# Shaping a minibinder around a tryptophan of a DUF3158 protein

A tryptophan is the most distinctive residue of this site on a DUF3158 family protein from Comamonadaceae. Its indole ring projects from a helix, with another helix and a short loop nearby. The starting design was a 69-residue minibinder that approached the site with two helices and a loop of its own. Every structure and binding effect described here came from computation, and none was measured.

Target sequence: MKGQANQVEGHQVVNDVLWARQNSLGQDCQNRVDVKALTGRGTLAKLRQEVAKIDDLVNQMNELAKATKSVSGLGIYLVVHQRKSNGYVFLRWRERLGSNRHLDWGEAQDLTRLQPEAVRAWCRQVSVMAQQLNADHLRCREEIKRVRKEVSRMKPHLFQRSIF

Starting binder: MRRRRRKISLSELAKMFDAFDSRVSSVYSSASSSSSSSSSRRRRRRRGFFRAFFRFLLFYERERRRRRR

Co-folded model of the target and the binder:
């Protein structure tokens, strides 16, 4: 259960964008109904389960990004970045000053090298968590893609077999 | 202007993480003596740490706001 205090407005906006993109991928409401009718309750339940996991992961991504943005003087912060090619989201560090450029995980560590050890250790743990969230989100997205491909195979087979 | 910026100084961040790290070491050292394989144990430990850290950040920020009164 998600016992999130405050239910951040940023989470709601990001969820709406991701929901719209997911709906756009399966945008034909008749196809969604056909999926239920053709593939049975187990496949639909799996899709719903994975979508709920994604919503939770994105919420955690937004909360982690918010936490890094709330630190004054850190010089870096996490953002939730959406890849335009496939709509997948992931966390990445961004430099606050100068170029405002995106950083790889090693660069973020280097940019905090002059900070106290507790701050550096915190950033390392945040990076570990961000990479874990990215990996879990990708896994959920790939699982949805796999299930949708399976459904696509079932639809042609059912039309050939059952109509006479 | 009464706009609240929920900012954490580097000093407060250091204190927050030191307190969290001390607490997590106590909890996850004790809890990790099960017979699980090393890779499964490592994954479970990481998930538990993540959940604890996330909840601590939310709790800490809430307590900071309450104490300002």
């Amino acid at each position: 259960m998600k016992g999130q205090a405050n239910q951040v407005e940023g989470h709601q906006v990001v969820n709406d964008v991701l929901w719209a993109r997911q709906n756009s991928l399966g945008q034909d409401c008749q196809n969604r109904v056909d999926v239920k009718a053709l593939t049975g309750r187990g496949t639909l339940a799996k899709l719903r389960q994975e979508v709920a996991k994604i919503d939770d992961l994105v919420n955690q991504m937004n909360e982690l990004a918010k936490a890094t943005k709330s630190v004054s003087g850190l010089g870096i912060y996490l953002v939730v970045h959406q890849r335009k090619s496939n709509g997948y989201v992931f966390l990445r560090w961004r430099e606050r000053l100068g170029s405002n450029r995106h950083l790889d995980w090693g660069e973020a560590q280097d940019l905090t090298r002059l900070q106290p050890e507790a701050v550096r250790a915190w950033c390392r743990q945040v990076s570990v968590m961000a990479q874990q969230l990215n990996a879990d989100h990708l896994r959920c997205r790939e699982e949805i893609k796999r299930v949708r491909k399976e459904v696509s195979r079932m639809k042609p087979h059912l039309f050939q077999r059952s109509i006479f | 202007m009464r706009r609240r910026r929920r900012k954490i100084s580097l000093s407060e961040l250091a204190k927050m993480f030191d307190a969290f790290d001390s607490r997590v070491s106590s909890v996850y050292s004790s809890a990790s003596s099960s017979s699980s394989s090393s890779s499964s144990r490592r994954r479970r430990r990481r998930r538990g740490f993540f959940r604890a850290f996330f909840r601590f950040l939310l709790f800490y920020e809430r307590e900071r706001r309450r104490r300002r009164r």

The tryptophan is the target's Trp122. Each trial introduced mutations into the parent, meaning the best binder up to that point, and was compared with it.

## The binder's helices and leading loop

Trial 1 made Leu10Met/Leu13Met in the binder's first helix. Leu10 had rested against the target's Gly73, Leu74 and Val119, and Leu13 against Val71 and Trp122. The pair was computed to be unfavorable, and the variant could not be placed reliably. Methionine is hydrophobic but unbranched and more flexible than leucine, so it may have fitted one or both spots less snugly.

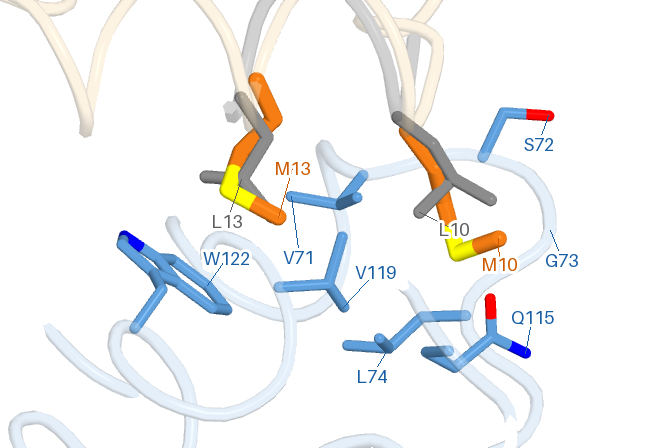
Leu10Met/Leu13Met near the target's Val71, Leu74, Val119 and Trp122, with old side chains gray, new ones orange and target residues blue. Throughout, dashed lines are the polar contacts of just the one model drawn; some don't hold up in repeat predictions, and the text doesn't count them.

In trial 2, Phe50Ile/Phe54Ser altered the second helix. Both rings had touched the target's Gln60, and Phe50 also reached Met129 and Leu133. This variant was less likely to bind, by the model, and its position was uncertain. Serine offers far less nonpolar surface than phenylalanine, which may have contributed.

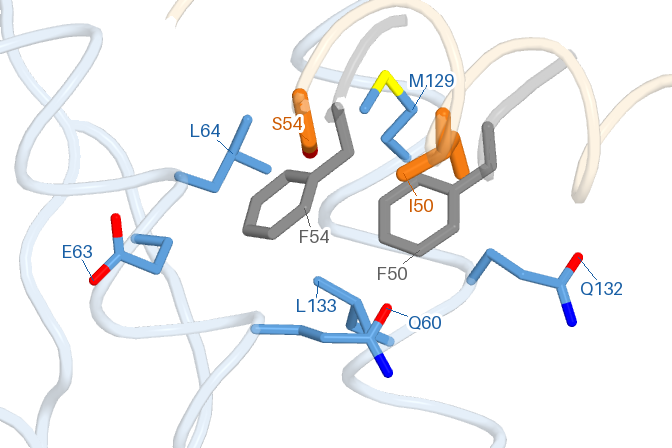
Phe50Ile/Phe54Ser laid onto the parent's pose, near the target's Gln60, Met129 and Leu133.

Trial 3 combined Arg6Gly/Arg69Gln, both in binder loops. Arg6 had sat near the like-charged Lys66 of the target, while Arg69 had no lasting contact. The mutations were expected to hurt. Gly6 only grazed the target's Ser70, and Gln69 stayed unengaged. The contacts did not explain the loss, since removing a repulsion would ordinarily help.

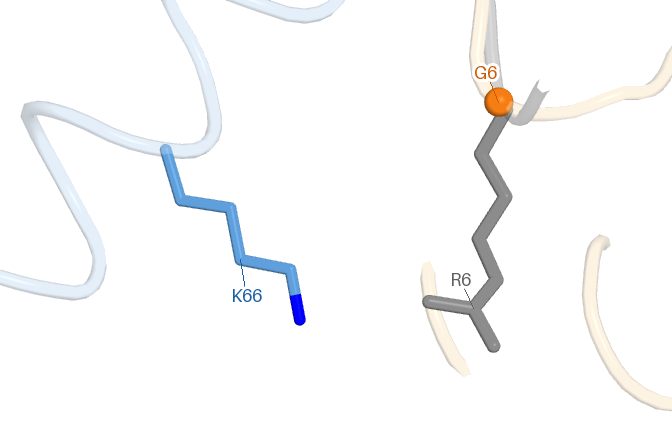
Arg6Gly beside the target's Lys66.

## The aromatic side chains facing the tryptophan's helix

Phe53Tyr/Arg62Lys, in trial 4, changed two second-helix residues. Phe53 had lain against the target's Trp122, Val126 and Met129, whereas Arg62 made no consistent contact. The result was predicted to be deleterious, with no dependable binding geometry. Tyrosine's hydroxyl may have been hard to accommodate among those nonpolar neighbors.

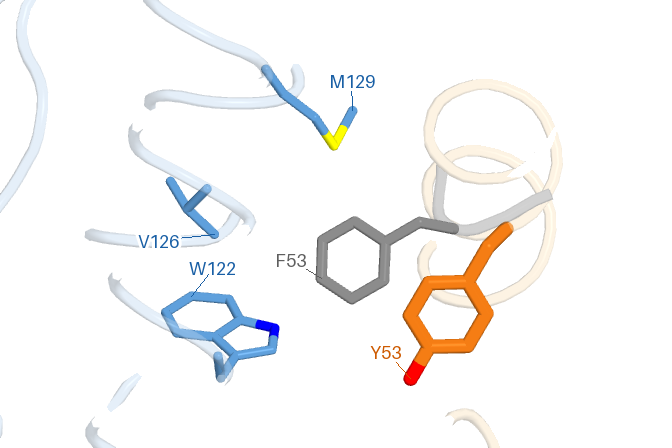
Phe53Tyr near the target's Trp122, Val126 and Met129.

Trial 5 introduced Phe17Asp/Phe53Glu. Phe17, in the first helix, had covered the target's Ala118, Ala121, Trp122 and Gln125, so both original rings touched the tryptophan. The pair was computed to be strongly unfavorable, and no clear arrangement emerged. Carboxylates are costly to take out of water, and this largely hydrophobic patch probably offered little compensation.

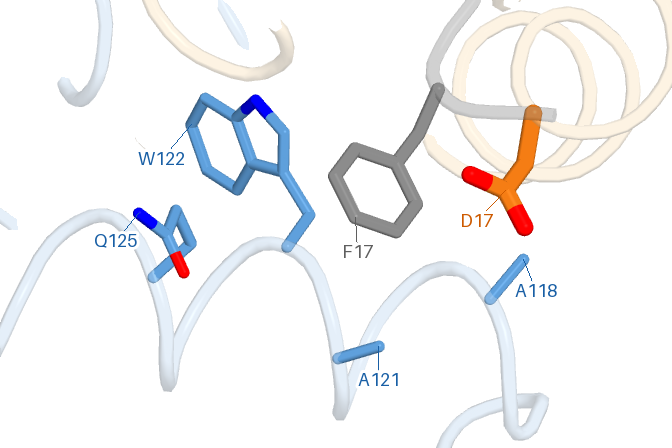
Phe17Asp near the target's Ala118, Ala121, Trp122 and Gln125.

Trial 6 moved along the second helix with Arg46Gln/Phe49Thr. Arg46 had brushed the target's Gln132, and Phe49 had leaned on Gln125. By the model, binding became less likely, and the new contacts could not be read reliably. Threonine may have been too short to replace the ring, and it is also a fairly poor helix former.

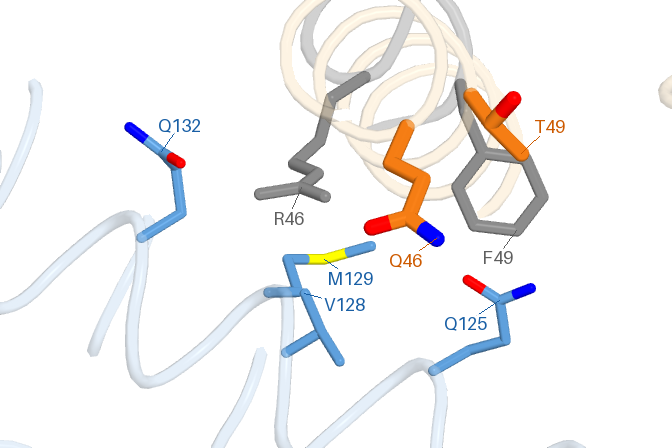
Arg46Gln/Phe49Thr near the target's Gln125, Met129 and Gln132.

In trial 7, Leu13Tyr/Phe53His replaced the leucine by the target's Val71 and Trp122 and the phenylalanine by Trp122, Val126 and Met129. These mutations were expected to hurt considerably, and the binder's placement was unresolved. Tyrosine is bulkier than leucine and histidine more polar than phenylalanine, so either could have disturbed the packing around the indole.

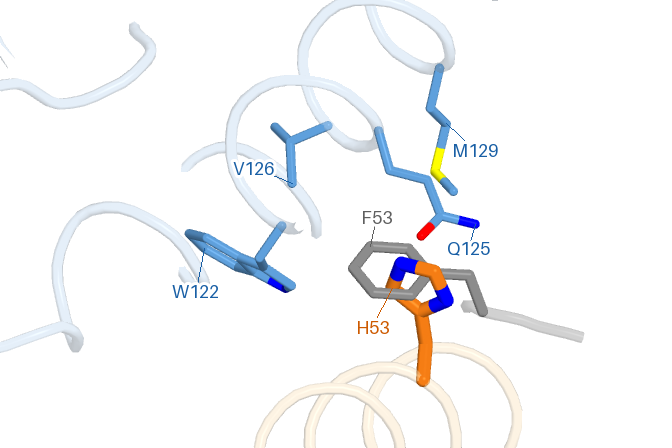
Phe53His near the target's Trp122, Val126 and Met129.

Trial 8 tested Phe17Tyr/Phe50Ile, changing the ring over the target's Ala118, Ala121, Trp122 and Gln125 and the one against Gln60, Met129 and Leu133. The combination was predicted to be roughly neutral. Tyr17 kept the same partners, while Ile50 met the target's Val128 and Met129. Elsewhere, the binder's Phe53 lost the target's Val126, and its Arg65 approached the like-charged Lys66 of the target. Position 17 apparently had room for a hydroxyl. The tolerance of Ile50 also cast suspicion on Phe54Ser in trial 2.

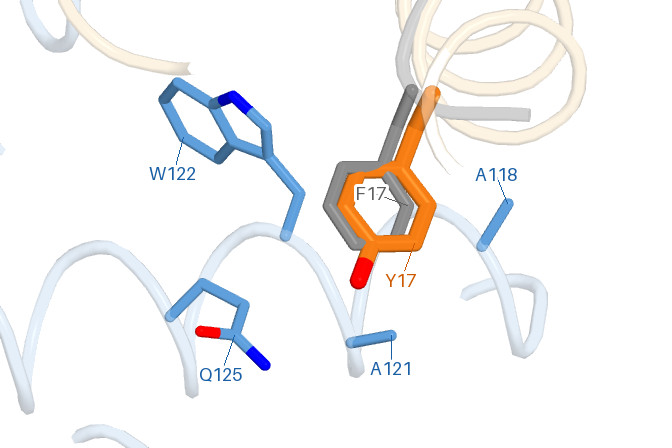
Phe17Tyr near the target's Ala118, Ala121, Trp122 and Gln125.

## The rim of the interface

Trial 9 paired Arg6Lys/Ala14Gly. Arg6 had been near the target's Lys66, and Ala14, in the first helix, lightly touched Ala118 and Val119. The model made this variant less likely to bind and gave it no settled position. Lysine preserved the charge, while glycine removed a methyl group and may have loosened the helix.

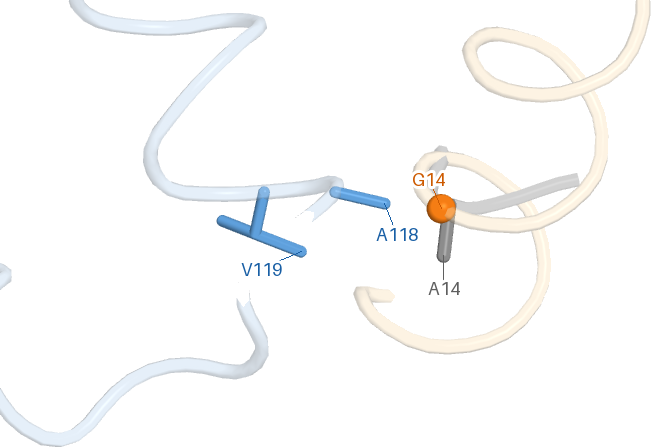
Ala14Gly near the target's Ala118 and Val119.

Phe49His/Phe54Tyr followed in trial 10, replacing the rings against the target's Gln125 and Gln60, respectively. The pair was computed to be unfavorable. His49 kept only a glancing contact with Gln125, while Tyr54 still lay against Gln60 and added a hydrogen bond to its backbone. That bond may not have repaid the weaker packing at position 49 or the cost of shedding water.

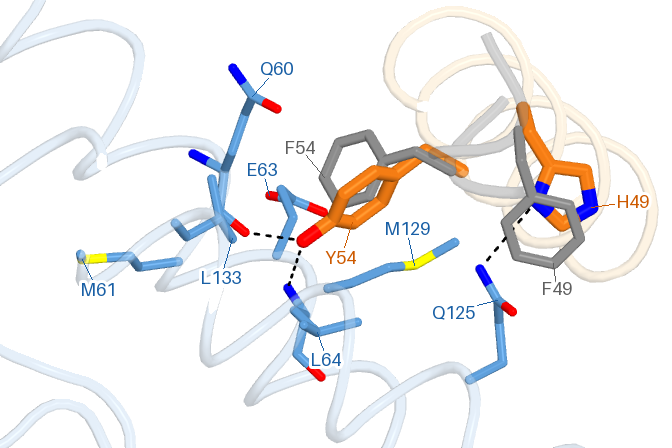
Phe49His/Phe54Tyr near the target's Gln60, Glu63, Gln125 and Met129.

Trial 11 made Lys7Glu/Arg62Val. Lys7, in the binder's leading loop, had hydrogen-bonded to the backbone of the target's Lys69 and rested on Ser70, while Arg62 had no regular partner. The prediction was deleterious, and the pose was uncertain. Reversing the charge may have upset the loop's contacts, or valine may have weakened the second helix.

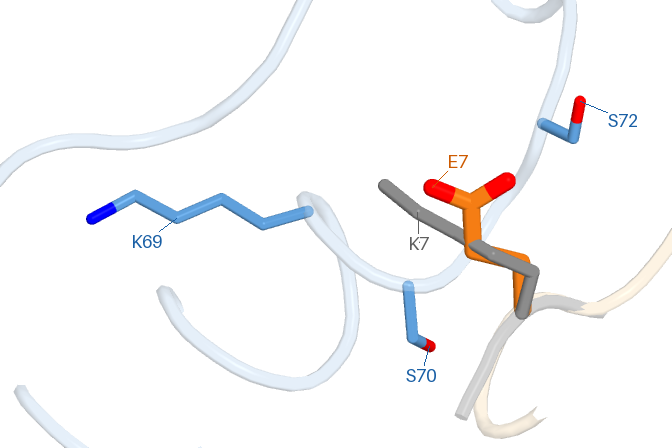
Lys7Glu near the target's Lys69, Ser70 and Ser72.

## The hydrophobic center and its borders

Trial 12 used Phe50Met/Phe53Ile. Both phenylalanines had contacted the target's Met129, with Phe50 extending to Gln60 and Leu133, and Phe53 to Trp122 and Val126. Binding was far less likely, by the model, and no trustworthy pose was found. Since position 50 had tolerated a nonaromatic residue, Ile53 was the likelier culprit. Hydrophobicity may not have sufficed there without a flat ring.

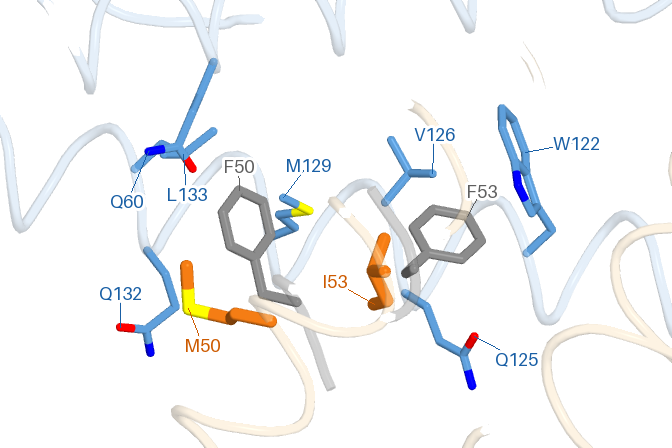
Phe50Met/Phe53Ile near the target's Trp122, Val126, Met129 and Leu133.

In trial 13, Phe53Tyr/Phe54Trp enlarged the ring against the target's Trp122, Val126 and Met129 and its neighbor against Gln60. The pair was expected to hurt, and its contacts remained undefined. Tyr53 had also appeared in trial 4, again suggesting a poorly tolerated hydroxyl, although Trp54 could have added crowding.

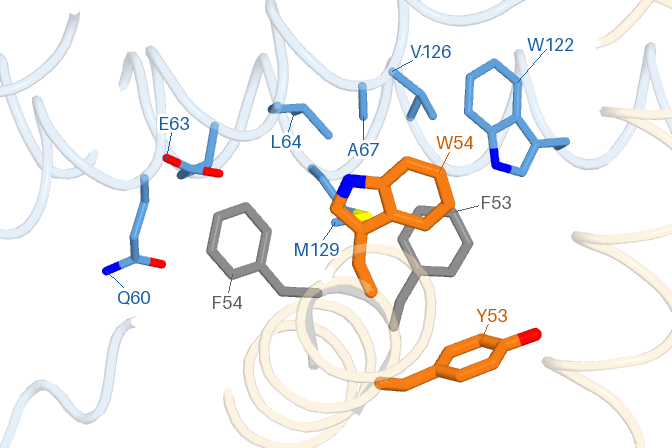
Phe53Tyr/Phe54Trp laid onto the parent's pose, near the target's Gln60, Trp122, Val126 and Met129.

Trial 14 brought in Leu13Val/Leu57Tyr. Leu13 had sat against the target's Val71 and Trp122, and the binder's Leu57, in the second helix, just reached Ala67 and Trp122. This was predicted to be strongly deleterious, leaving no reliable model of the complex. Valine may have left a gap beside the tryptophan, or tyrosine may have overfilled the space at position 57.

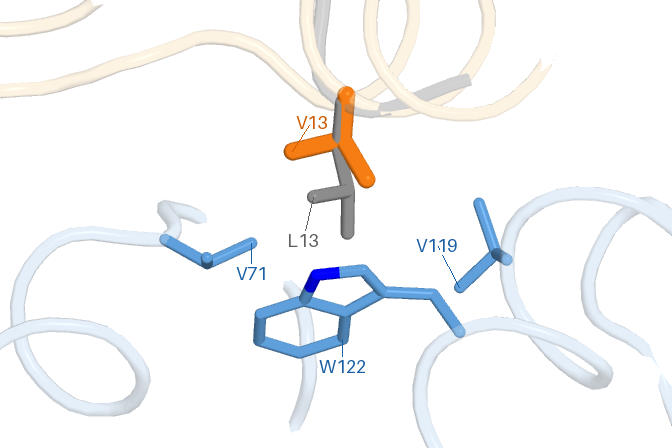
Leu13Val laid onto the parent's pose, near the target's Val71, Val119 and Trp122.

Trial 15 combined Met16Leu/Phe50Arg. Met16, in the first helix, had no persistent target contact, and Phe50 lay against the target's Gln60, Met129 and Leu133. The pair was computed to be favorable and became the new parent. Arg50 still touched Met129 and formed a salt bridge with the target's Asp136, while the binder's Ile8 gained contact with the target's Val71. Leu16 made no steady contact. Arginine plausibly suited this border because its long stem can lie on nonpolar surface while its charged tip reaches an acid, although Leu16 could have contributed indirectly.

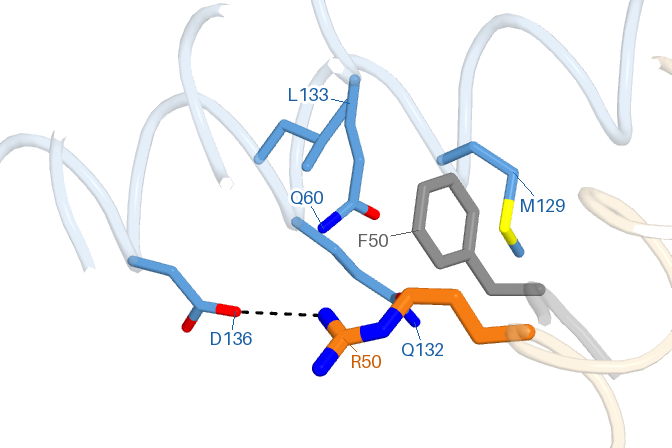
Phe50Arg near the target's Met129, Leu133 and Asp136.

## The side chains surrounding the indole

Trial 16 applied Leu13Lys/Leu57Gly to this new parent. Leu13 had packed against the target's Val71 and Trp122, and the binder's Leu57 skimmed Leu64, Ala67 and Trp122. The variant was much less likely to bind, by the model, and could not be positioned with confidence. Lysine put a charge among hydrophobic neighbors, while glycine removed a side chain and probably destabilized the helix.

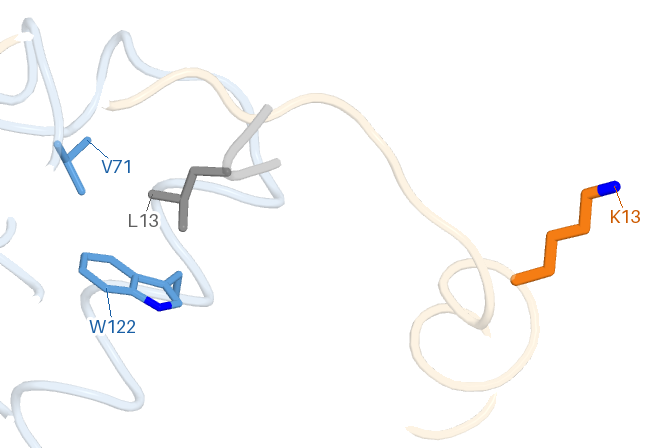
Leu13Lys laid onto the parent's pose, near the target's Val71 and Trp122.

Phe17Val/Phe53His made up trial 17. Both rings had contacted the target's Trp122 and Gln125, with Phe17 also on Ala121 and Phe53 on Val126 and Met129. The mutations were expected to hurt badly, and the binding geometry was unclear. As in trial 5, losing both phenylalanines probably removed much of the nonpolar cover around the tryptophan.

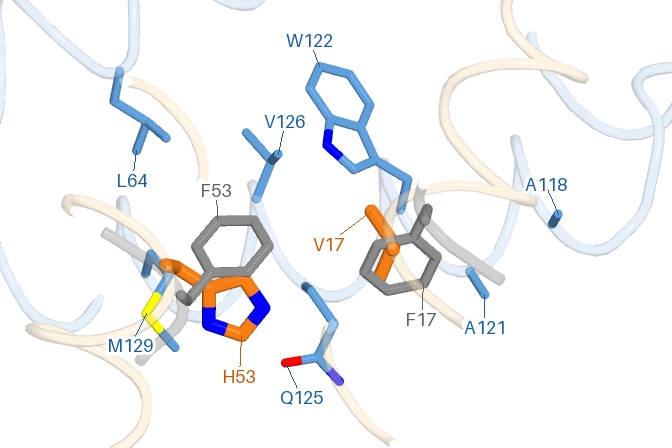
Phe17Val/Phe53His laid onto the parent's pose, near the target's Ala121, Trp122, Val126 and Met129.

Trial 18 made Leu57Ile/Tyr60Leu in the second helix. Leu57 had only lightly touched the target's Leu64, Ala67 and Trp122. Tyr60 had rested on Ala67, hydrogen-bonding to its backbone and to Ser70. The pair was predicted to be strongly beneficial and was carried forward. Ile57 now packed fully against Leu64, Ala67 and Trp122, and Leu60 exchanged the hydrogen bonds for contact with Trp122.

Other contacts shifted too. The binder's Lys7, Leu13 and Arg50 gained the target's Ser72, Val119 and Gln132, respectively, while its Ile8, Phe17 and Arg50 lost Val71, Gln125 and Met129. Closer hydrophobic packing around the indole probably outweighed the losses, though neither mutation could be credited alone.

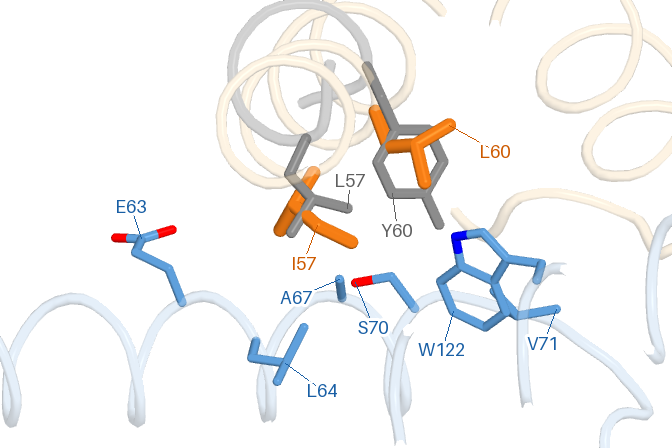
Leu57Ile/Tyr60Leu near the target's Leu64, Ala67, Ser70 and Trp122.

## What the target wants from a binder

The best design was the product of trial 18, carrying Met16Leu/Phe50Arg/Leu57Ile/Tyr60Leu. It was far more likely to bind than the start, by the model, and its interface was predicted with confidence.

Final binder: MRRRRRKISLSELAKLFDAFDSRVSSVYSSASSSSSSSSSRRRRRRRGFRRAFFRFILFLERERRRRRR

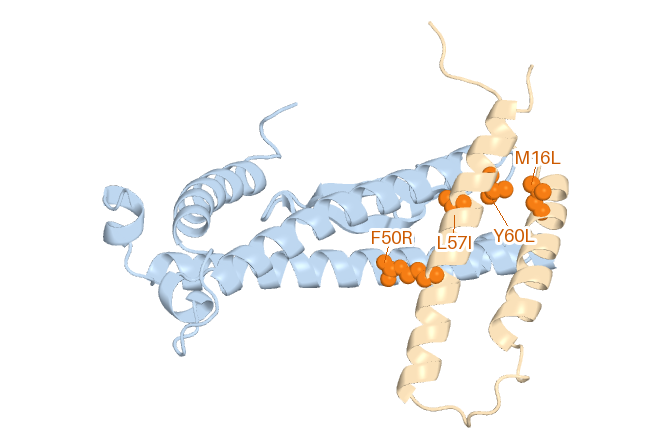
The final complex, with the target pale blue, the binder pale orange and side chains that differ from the start as orange spheres.

The predictions favored a hydrophobic enclosure of the target's Trp122, built from the binder's Leu13, Phe17, Phe53, Phe56, Ile57 and Leu60. Because mutations came in pairs, preferences at single positions remained inferences. Every variant that replaced Leu13 or Phe53 fared worse, pointing to a leucine-shaped side chain at 13 and a nonpolar ring at 53. Position 17 accepted phenylalanine or tyrosine, and branched aliphatic residues suited 57 and 60.

Around that center, the predictions favored keeping the binder's Leu10 against the target's Leu74 and Val119, and its phenylalanines at 49 and 54 against Gln125 and Gln60. Position 50 suited an arginine able to reach the target's Asp136. In the leading loop, Lys7 bonded to the backbone of the target's Lys69, and Ile8 paired backbone to backbone with Ser70 and Ser72.

The predictions argued against charges or gaps beside the tryptophan, glycine within the contacting helices, and small polar replacements for the aromatic rings. On this site, close nonpolar packing appeared to matter more than extra hydrogen bonds.